User: My target is small ribosomal subunit protein bS6: MEKVMNSYESLFIVDLSNGEDAAKETVTKFTTLIAENGEIIDVADWGKRHLAYPINDMNEGYYTVVTFKAPADFIAELDRLFNIDEAIMRKLVIRLEHEPTAKPAVAEPIAEAAEETAEAPVAAEAAADAE
My starting minibinder is: QYPYNLSPEELREMFAEERNIIAALFERYGLPFDPNDPERDARTLQRYFPEALRQFAEWFRRR

In silico complex, binder last:
């Protein structure tokens, strides 16, 4: 019986206390895990970045975004493994309503915000009248 | 009522703990992020990523 594959995106921040090479090893650990249990679509390696809010007196963390497909039961395991790895400072896994891409789009709550954008052929005039 | 049974104070504390990952999420999707207005950021998160808000609330409750 085939498992249903859902689309996910995971953002996580890895501790840099032991250097950037150790952080990359942690990233590789999780990307390998995801590849073994699903299909990686994209790995966006943001690398070392300043933290908007310090964590453990650190002003920097190693940021990675992985876009992938996997069975839903793997997501609980991924979350568990994130929680026990002391190098993971922060993590998030969201389910996507569309096929994963390297260029994300907001999953708009449909109603008013998305009302009539579907049929506009962007060929000519719209570009000139931006605001 | 409070989302996910958290008081306003608990929501503020939860958001402060997750601010870094929330800022990264907003940057990835081109959404405005204001570290000095966490109530606005919380509304943006609820509007566009309610699953993320649920996850943060669940993690916060386990503490």
């Amino acid at each position: 019986m085939e498992k249903v594959m859902n689309s996910y995106e995971s953002l996580f921040i890895v501790d840099l206390s032991n250097g950037e090479d150790a952080a990359k090893e942690t990233v590789t650990k999780f990307t390998t895990l995801i590849a073994e249990n699903g299909e990686i679509i994209d790995v966006a390696d943001w690398g070392k970045r300043h933290l908007a809010y310090p964590i453990n007196d650190m002003n920097e963390g190693y940021y990675t975004v992985v876009t992938f497909k996997a069975p839903a039961d793997f997501i609980a395991e991924l979350d568990r493994l994130f929680n026990i790895d002391e190098a993971i400072m922060r993590k998030l896994v969201i389910r996507l309503e569309h096929e994963p891409t390297a260029k994300p789009a907001v999953a708009e709550p449909i109603a008013e915000a998305a009302e009539e954008t579907a049929e506009a052929p962007v060929a000519a005039e719209a570009a000139a009248d931006a605001e | 009522q409070y989302p996910y049974n958290l008081s306003p104070e608990e929501l503020r504390e939860m958001f402060a703990e997750e601010r870094n990952i929330i800022a990264a999420l907003f940057e990835r999707y081109g959404l405005p992020f204001d570290p000095n207005d966490p109530e606005r950021d919380a509304r943006t998160l609820q509007r566009y990523f309610p699953e993320a808000l649920r996850q943060f609330a669940e993690w916060f409750r386990r503490r």
How does it sit?

Expert: All structures and outcomes here are computed, not measured, and real binding may differ. The binder's first helix lies across the target's strands, with I21 and L25 against target L11, A24 against target W46, and N20 beside a target loop. Its third helix rests on target K91 to R95.

User: Does L to V at position 25 hurt binding?

Expert: No, predicted binding is essentially unchanged. In the first helix, L25 touches target L11 and L92, while the shorter valine reaches only L11. The starting design remains the current lead.

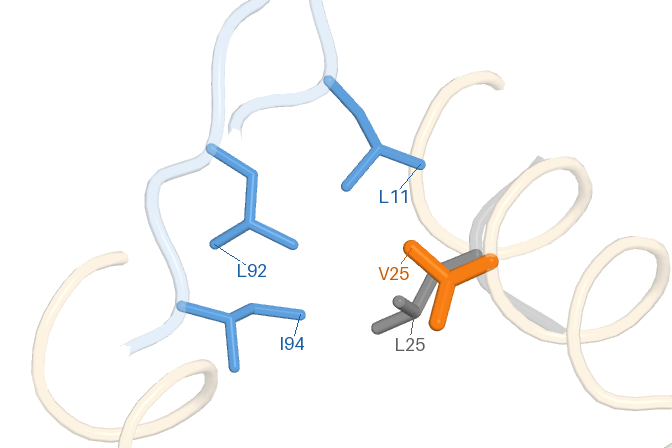
L to V at position 25, with the old side chain gray, the new one orange, and target L11, L92 and I94 blue. Dashes in these pictures mark polar contacts in a single prediction; the text goes by what most predictions agree on, which may be fewer bonds.

User: Does binding survive A to S at position 24 with A to P at position 52?

Expert: No, it is predicted to weaken greatly. Binder A24 sits against target W46 and Y63, and binder A52 against target L92. The mutant cannot be placed reliably. Proline may disrupt the third helix, but neither edit is isolated.

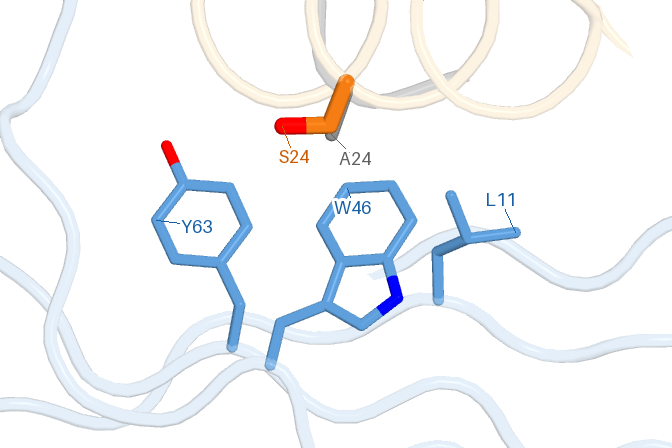
A to S at position 24, near target L11, W46 and Y63.

User: Does the mutant with A to V at position 24 and A to R at position 52 bind less well?

Expert: Yes, far less well in the prediction, and its placement is uncertain. Larger side chains may not fit where the alanines meet the target, though either edit could be responsible.

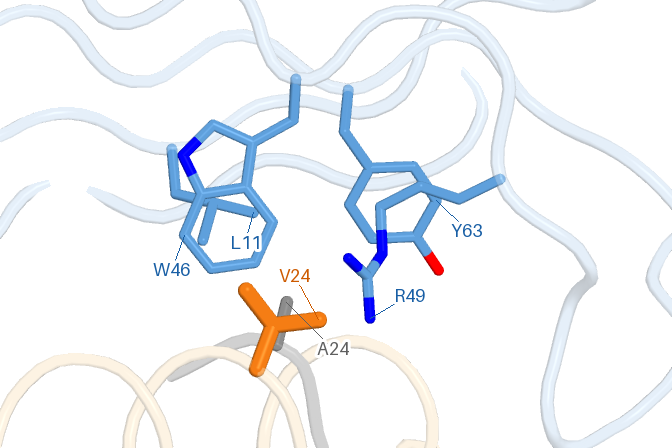
A to V at position 24, near target W46, R49 and Y63.

User: Is the interaction likely to be reinforced by Q to R at position 55?

Expert: No, it is predicted to stay as is. Q55, in the third helix, hydrogen-bonds to the backbone of target V93, which arginine only grazes. A new salt bridge from binder E18 to target R90 may compensate. The edit is not kept.

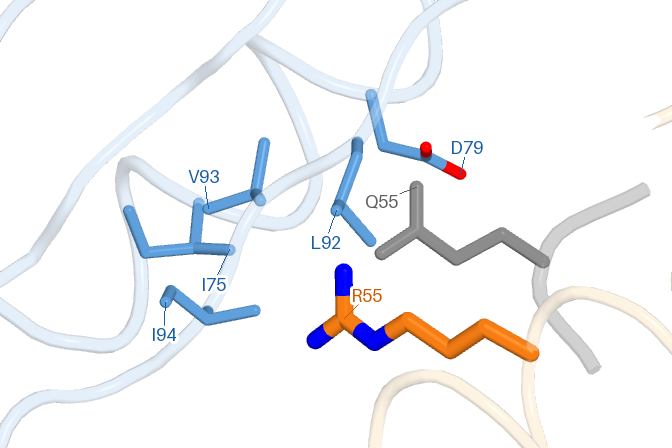
Q to R at position 55, near target I75, D79 and V93.

User: Do E to Y at position 27 and R to I at position 47 hurt binding?

Expert: No, modelled binding is about the same. Tyrosine keeps the glutamate's contact with target W46 but loses its salt bridge to target R49, while binder E18 gains one to target R90. Position 47, in the second helix, has no stable target contact either way. Neither edit is kept.

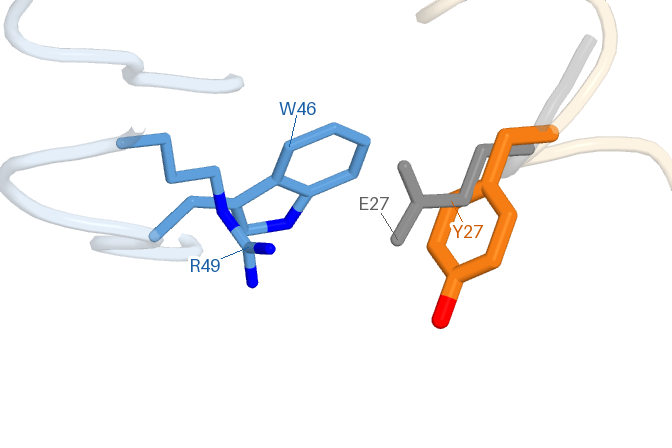
E to Y at position 27, near target W46 and R49.

User: Does binding survive E to Q at position 18 with E to D at position 51?

Expert: Yes, and it is predicted to improve, making this the current lead. Position 18 only brushes target R90 before and after. The shorter D51 gives up the glutamate's contacts with target I94 and R95, and the binder shifts, bringing its I21 onto target L92. These contacts don't clearly explain the gain or assign it to either edit.

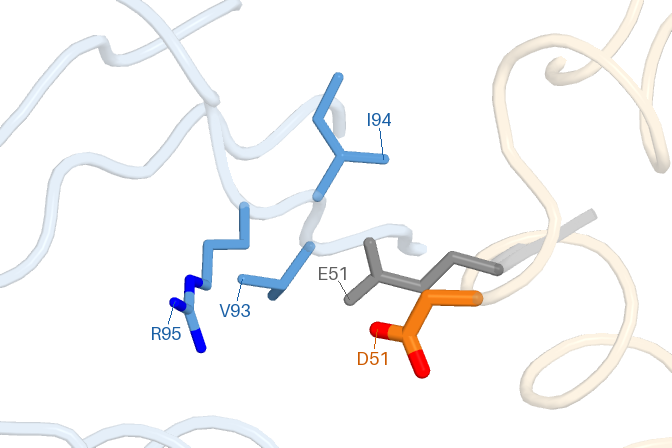
E to D at position 51, near target V93, I94 and R95.

User: On this background, does the mutant with L to V at position 25 bind less well?

Expert: No, just as well in the prediction. The binder shifts, and valine keeps target L11 while trading L92 for I94, suggesting that this greasy patch accepts either side chain. Leucine stays.

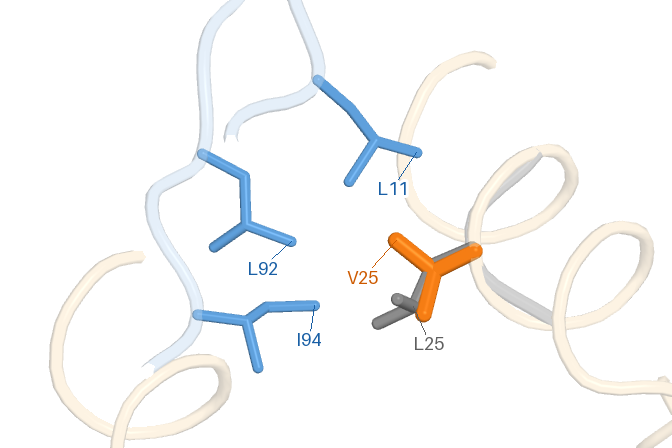
L to V at position 25, near target L11, L92 and I94.

User: Is P to Y at position 3 likely to reinforce the interaction?

Expert: Yes, the prediction is stronger binding, and the edit joins the current lead. Neither residue at this binder loop position makes lasting contact with the target. The binder shifts, but the contacts leave the improvement unexplained.

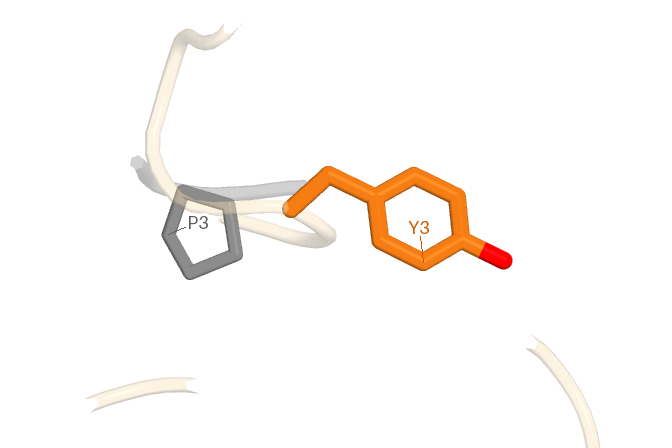
P to Y at position 3, with the old binder laid onto the new pose and no target residue close enough to draw.

User: Does W to M at position 59 hurt binding?

Expert: Yes, it hurts predicted binding. In the current lead, this third-helix tryptophan leans on target R90, whereas methionine meets target K91. The binder moves and its A16 and E17 lose target Y53, so the large ring may help set the orientation.

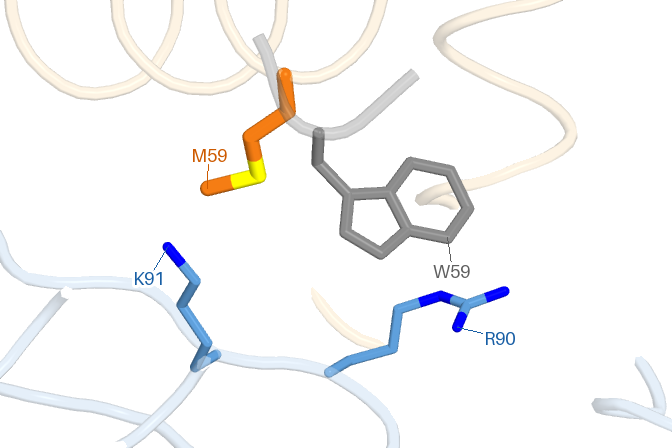
W to M at position 59, near target R90 and K91.

User: Does binding survive N to P at position 20 intact?

Expert: Yes, it is modelled as intact. Proline loses the asparagine's hydrogen bonds to the backbone of target A52 and Y53 but still nestles against target L51 and Y53. Packing may therefore matter more here than those bonds. The current lead keeps N20.

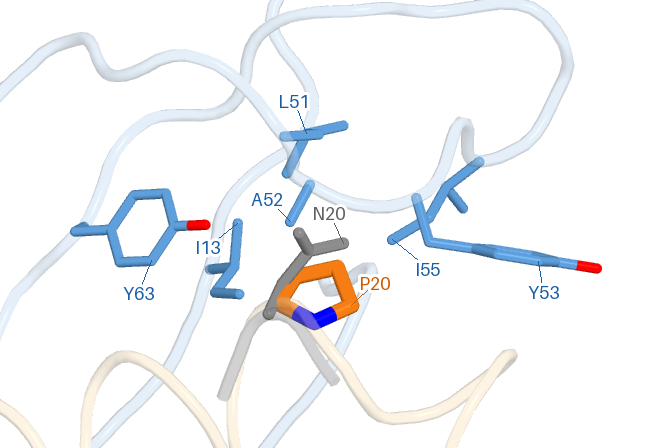
N to P at position 20, near target L51, A52 and Y53.

User: Does the mutant with A to P at position 24 bind less well than the current lead?

Expert: Yes, it is expected to bind less well. Alanine touches target W46 and Y63, while proline touches target L11 and W46, and binder E27 loses its W46 contact. Proline lacks a backbone hydrogen-bond donor and may distort this stretch of helix.

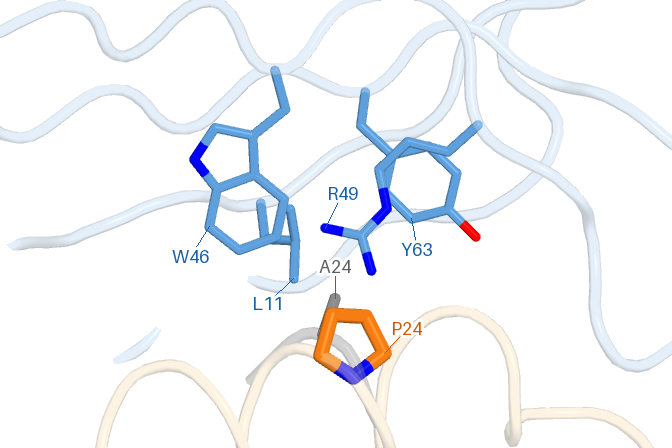
A to P at position 24, near target L11, W46 and Y63.

User: Is the interaction likely to be reinforced by N to E at position 20?

Expert: No, it is predicted to be undermined. Glutamate keeps the hydrogen bonds to the target backbone but lies against target I55 instead of Y53, and binder A16 and E17 also lose that ring. Since the tolerated proline retains target Y53, losing this packing is a plausible cause.

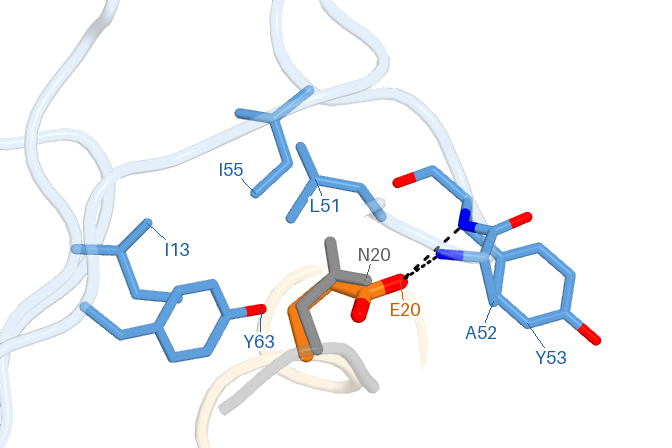
N to E at position 20, near target L51, Y53 and I55.

User: Does Y to R at position 29 hurt binding?

Expert: Yes, computed binding weakens. This first-helix tyrosine hydrogen-bonds to target E9 and lies against target E9, I94 and P104. Arginine makes just a salt bridge to that glutamate, and the binder shifts. Charge pairing apparently cannot replace the ring's packing.

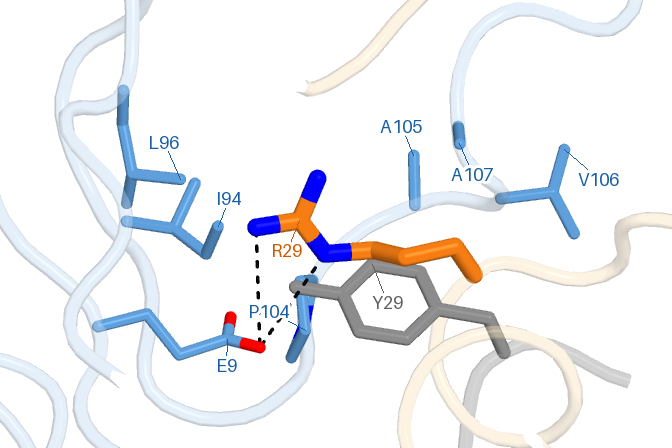
Y to R at position 29, near target E9, I94 and P104.

User: Does binding survive A to H at position 16 with I to G at position 21?

Expert: No, predicted binding falls sharply, with no dependable placement. Binder A16 touches target Y53, and binder I21 sits among target L11, R90, K91 and L92. Glycine removes that hydrophobic anchor and can loosen a helix, though the histidine may also contribute.

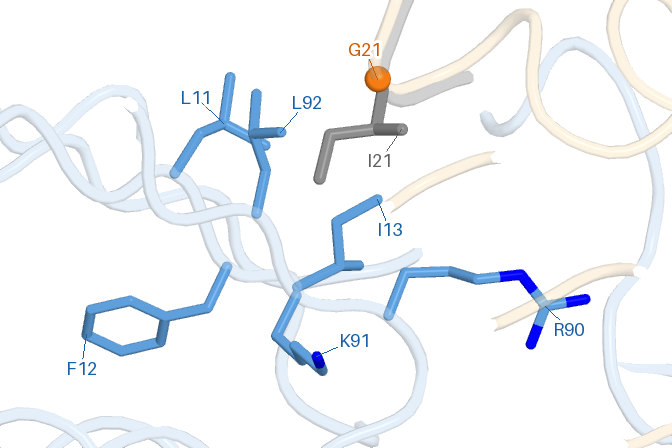
I to G at position 21, near target L11, R90, K91 and L92.

User: Does the mutant with A to E at position 16 and L to N at position 25 bind less well?

Expert: Yes, much less well by prediction, and its pose is unresolved. The edits put a charge where alanine meets target Y53 and a polar amide where leucine meets target L11 and L92. Either could spoil nonpolar packing.

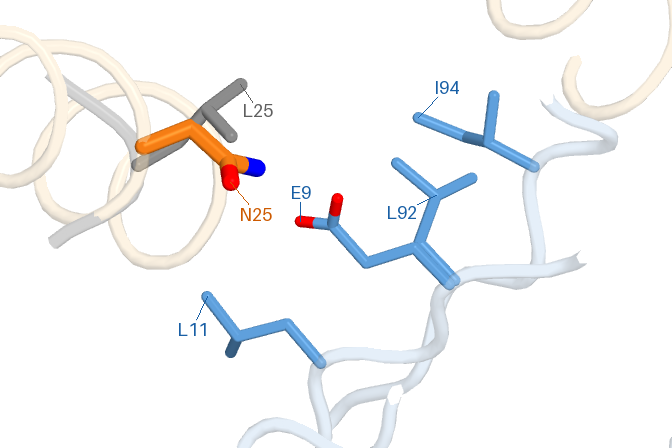
L to N at position 25, near target L11, L92 and I94.

User: Is F to L at position 56 likely to reinforce the interaction?

Expert: Yes, modelled binding improves, and this becomes the current lead. Both side chains reach target L92 from the third helix. With leucine, binder I21, Y29 and Q55 gain contacts with target I13, V106 and L92, respectively. The smaller residue may let the helices settle closer.

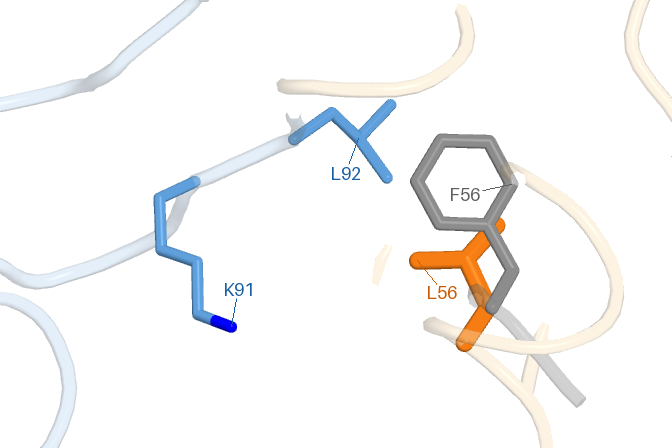
F to L at position 56, near target K91 and L92.

User: Does F to V at position 49 hurt binding?

Expert: Yes, it is predicted to hurt, so F49 stays. From a binder loop, phenylalanine rests on target I94, which valine scarcely reaches. Binder Q18 also loses a hydrogen bond to target R90, and new contacts between binder D51 and target R95 apparently don't compensate.

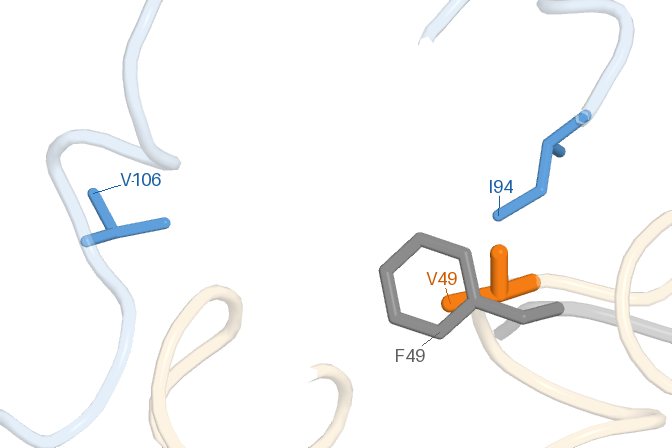
F to V at position 49, near target I94 and V106.

User: Which design is best overall?

Expert: The current lead, predicted to be far better than the start and to have a confidently modelled interface. It carries P to Y at position 3, E to Q at position 18, E to D at position 51 and F to L at position 56.

Its sequence is: QYYYNLSPEELREMFAEQRNIIAALFERYGLPFDPNDPERDARTLQRYFPDALRQLAEWFRRR

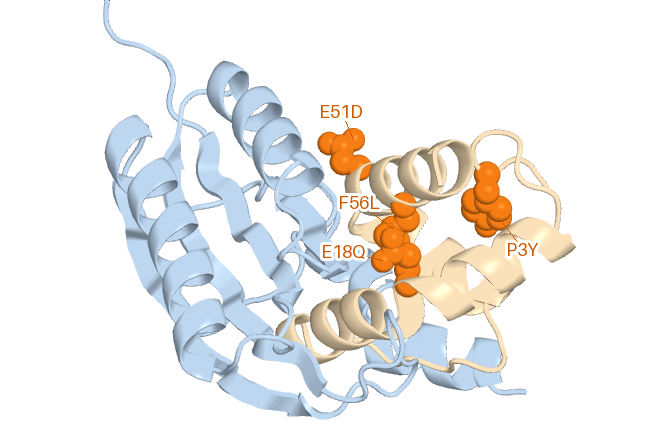
The final complex, with the target pale blue, the binder pale orange and side chains that differ from the start as orange spheres.

User: What does this target want from a binder?

Expert: The predictions favor a first helix with hydrophobic side chains at 21 and 25 over target L11 and L92, a small alanine at 24 against target W46 and Y63, and a residue at 20 that packs against target Y53. Binder E27 and R28 pair with target R49 and E9, although the former bridge appears dispensable. Binder Y29 supplies both a hydrogen bond and ring packing.

Elsewhere on the binder, they favor phenylalanine at 49 to reach target I94, leucine over phenylalanine at 56, and tryptophan over methionine at 59, although W59 has no steady target contact in the final complex.

They disfavor glutamate at 20, proline at 24, arginine at 29 and valine at 49. The largest predicted losses come from changing 24 with 52, or 16 with 21 or 25, so those positions call for caution even though the individual effects are unresolved.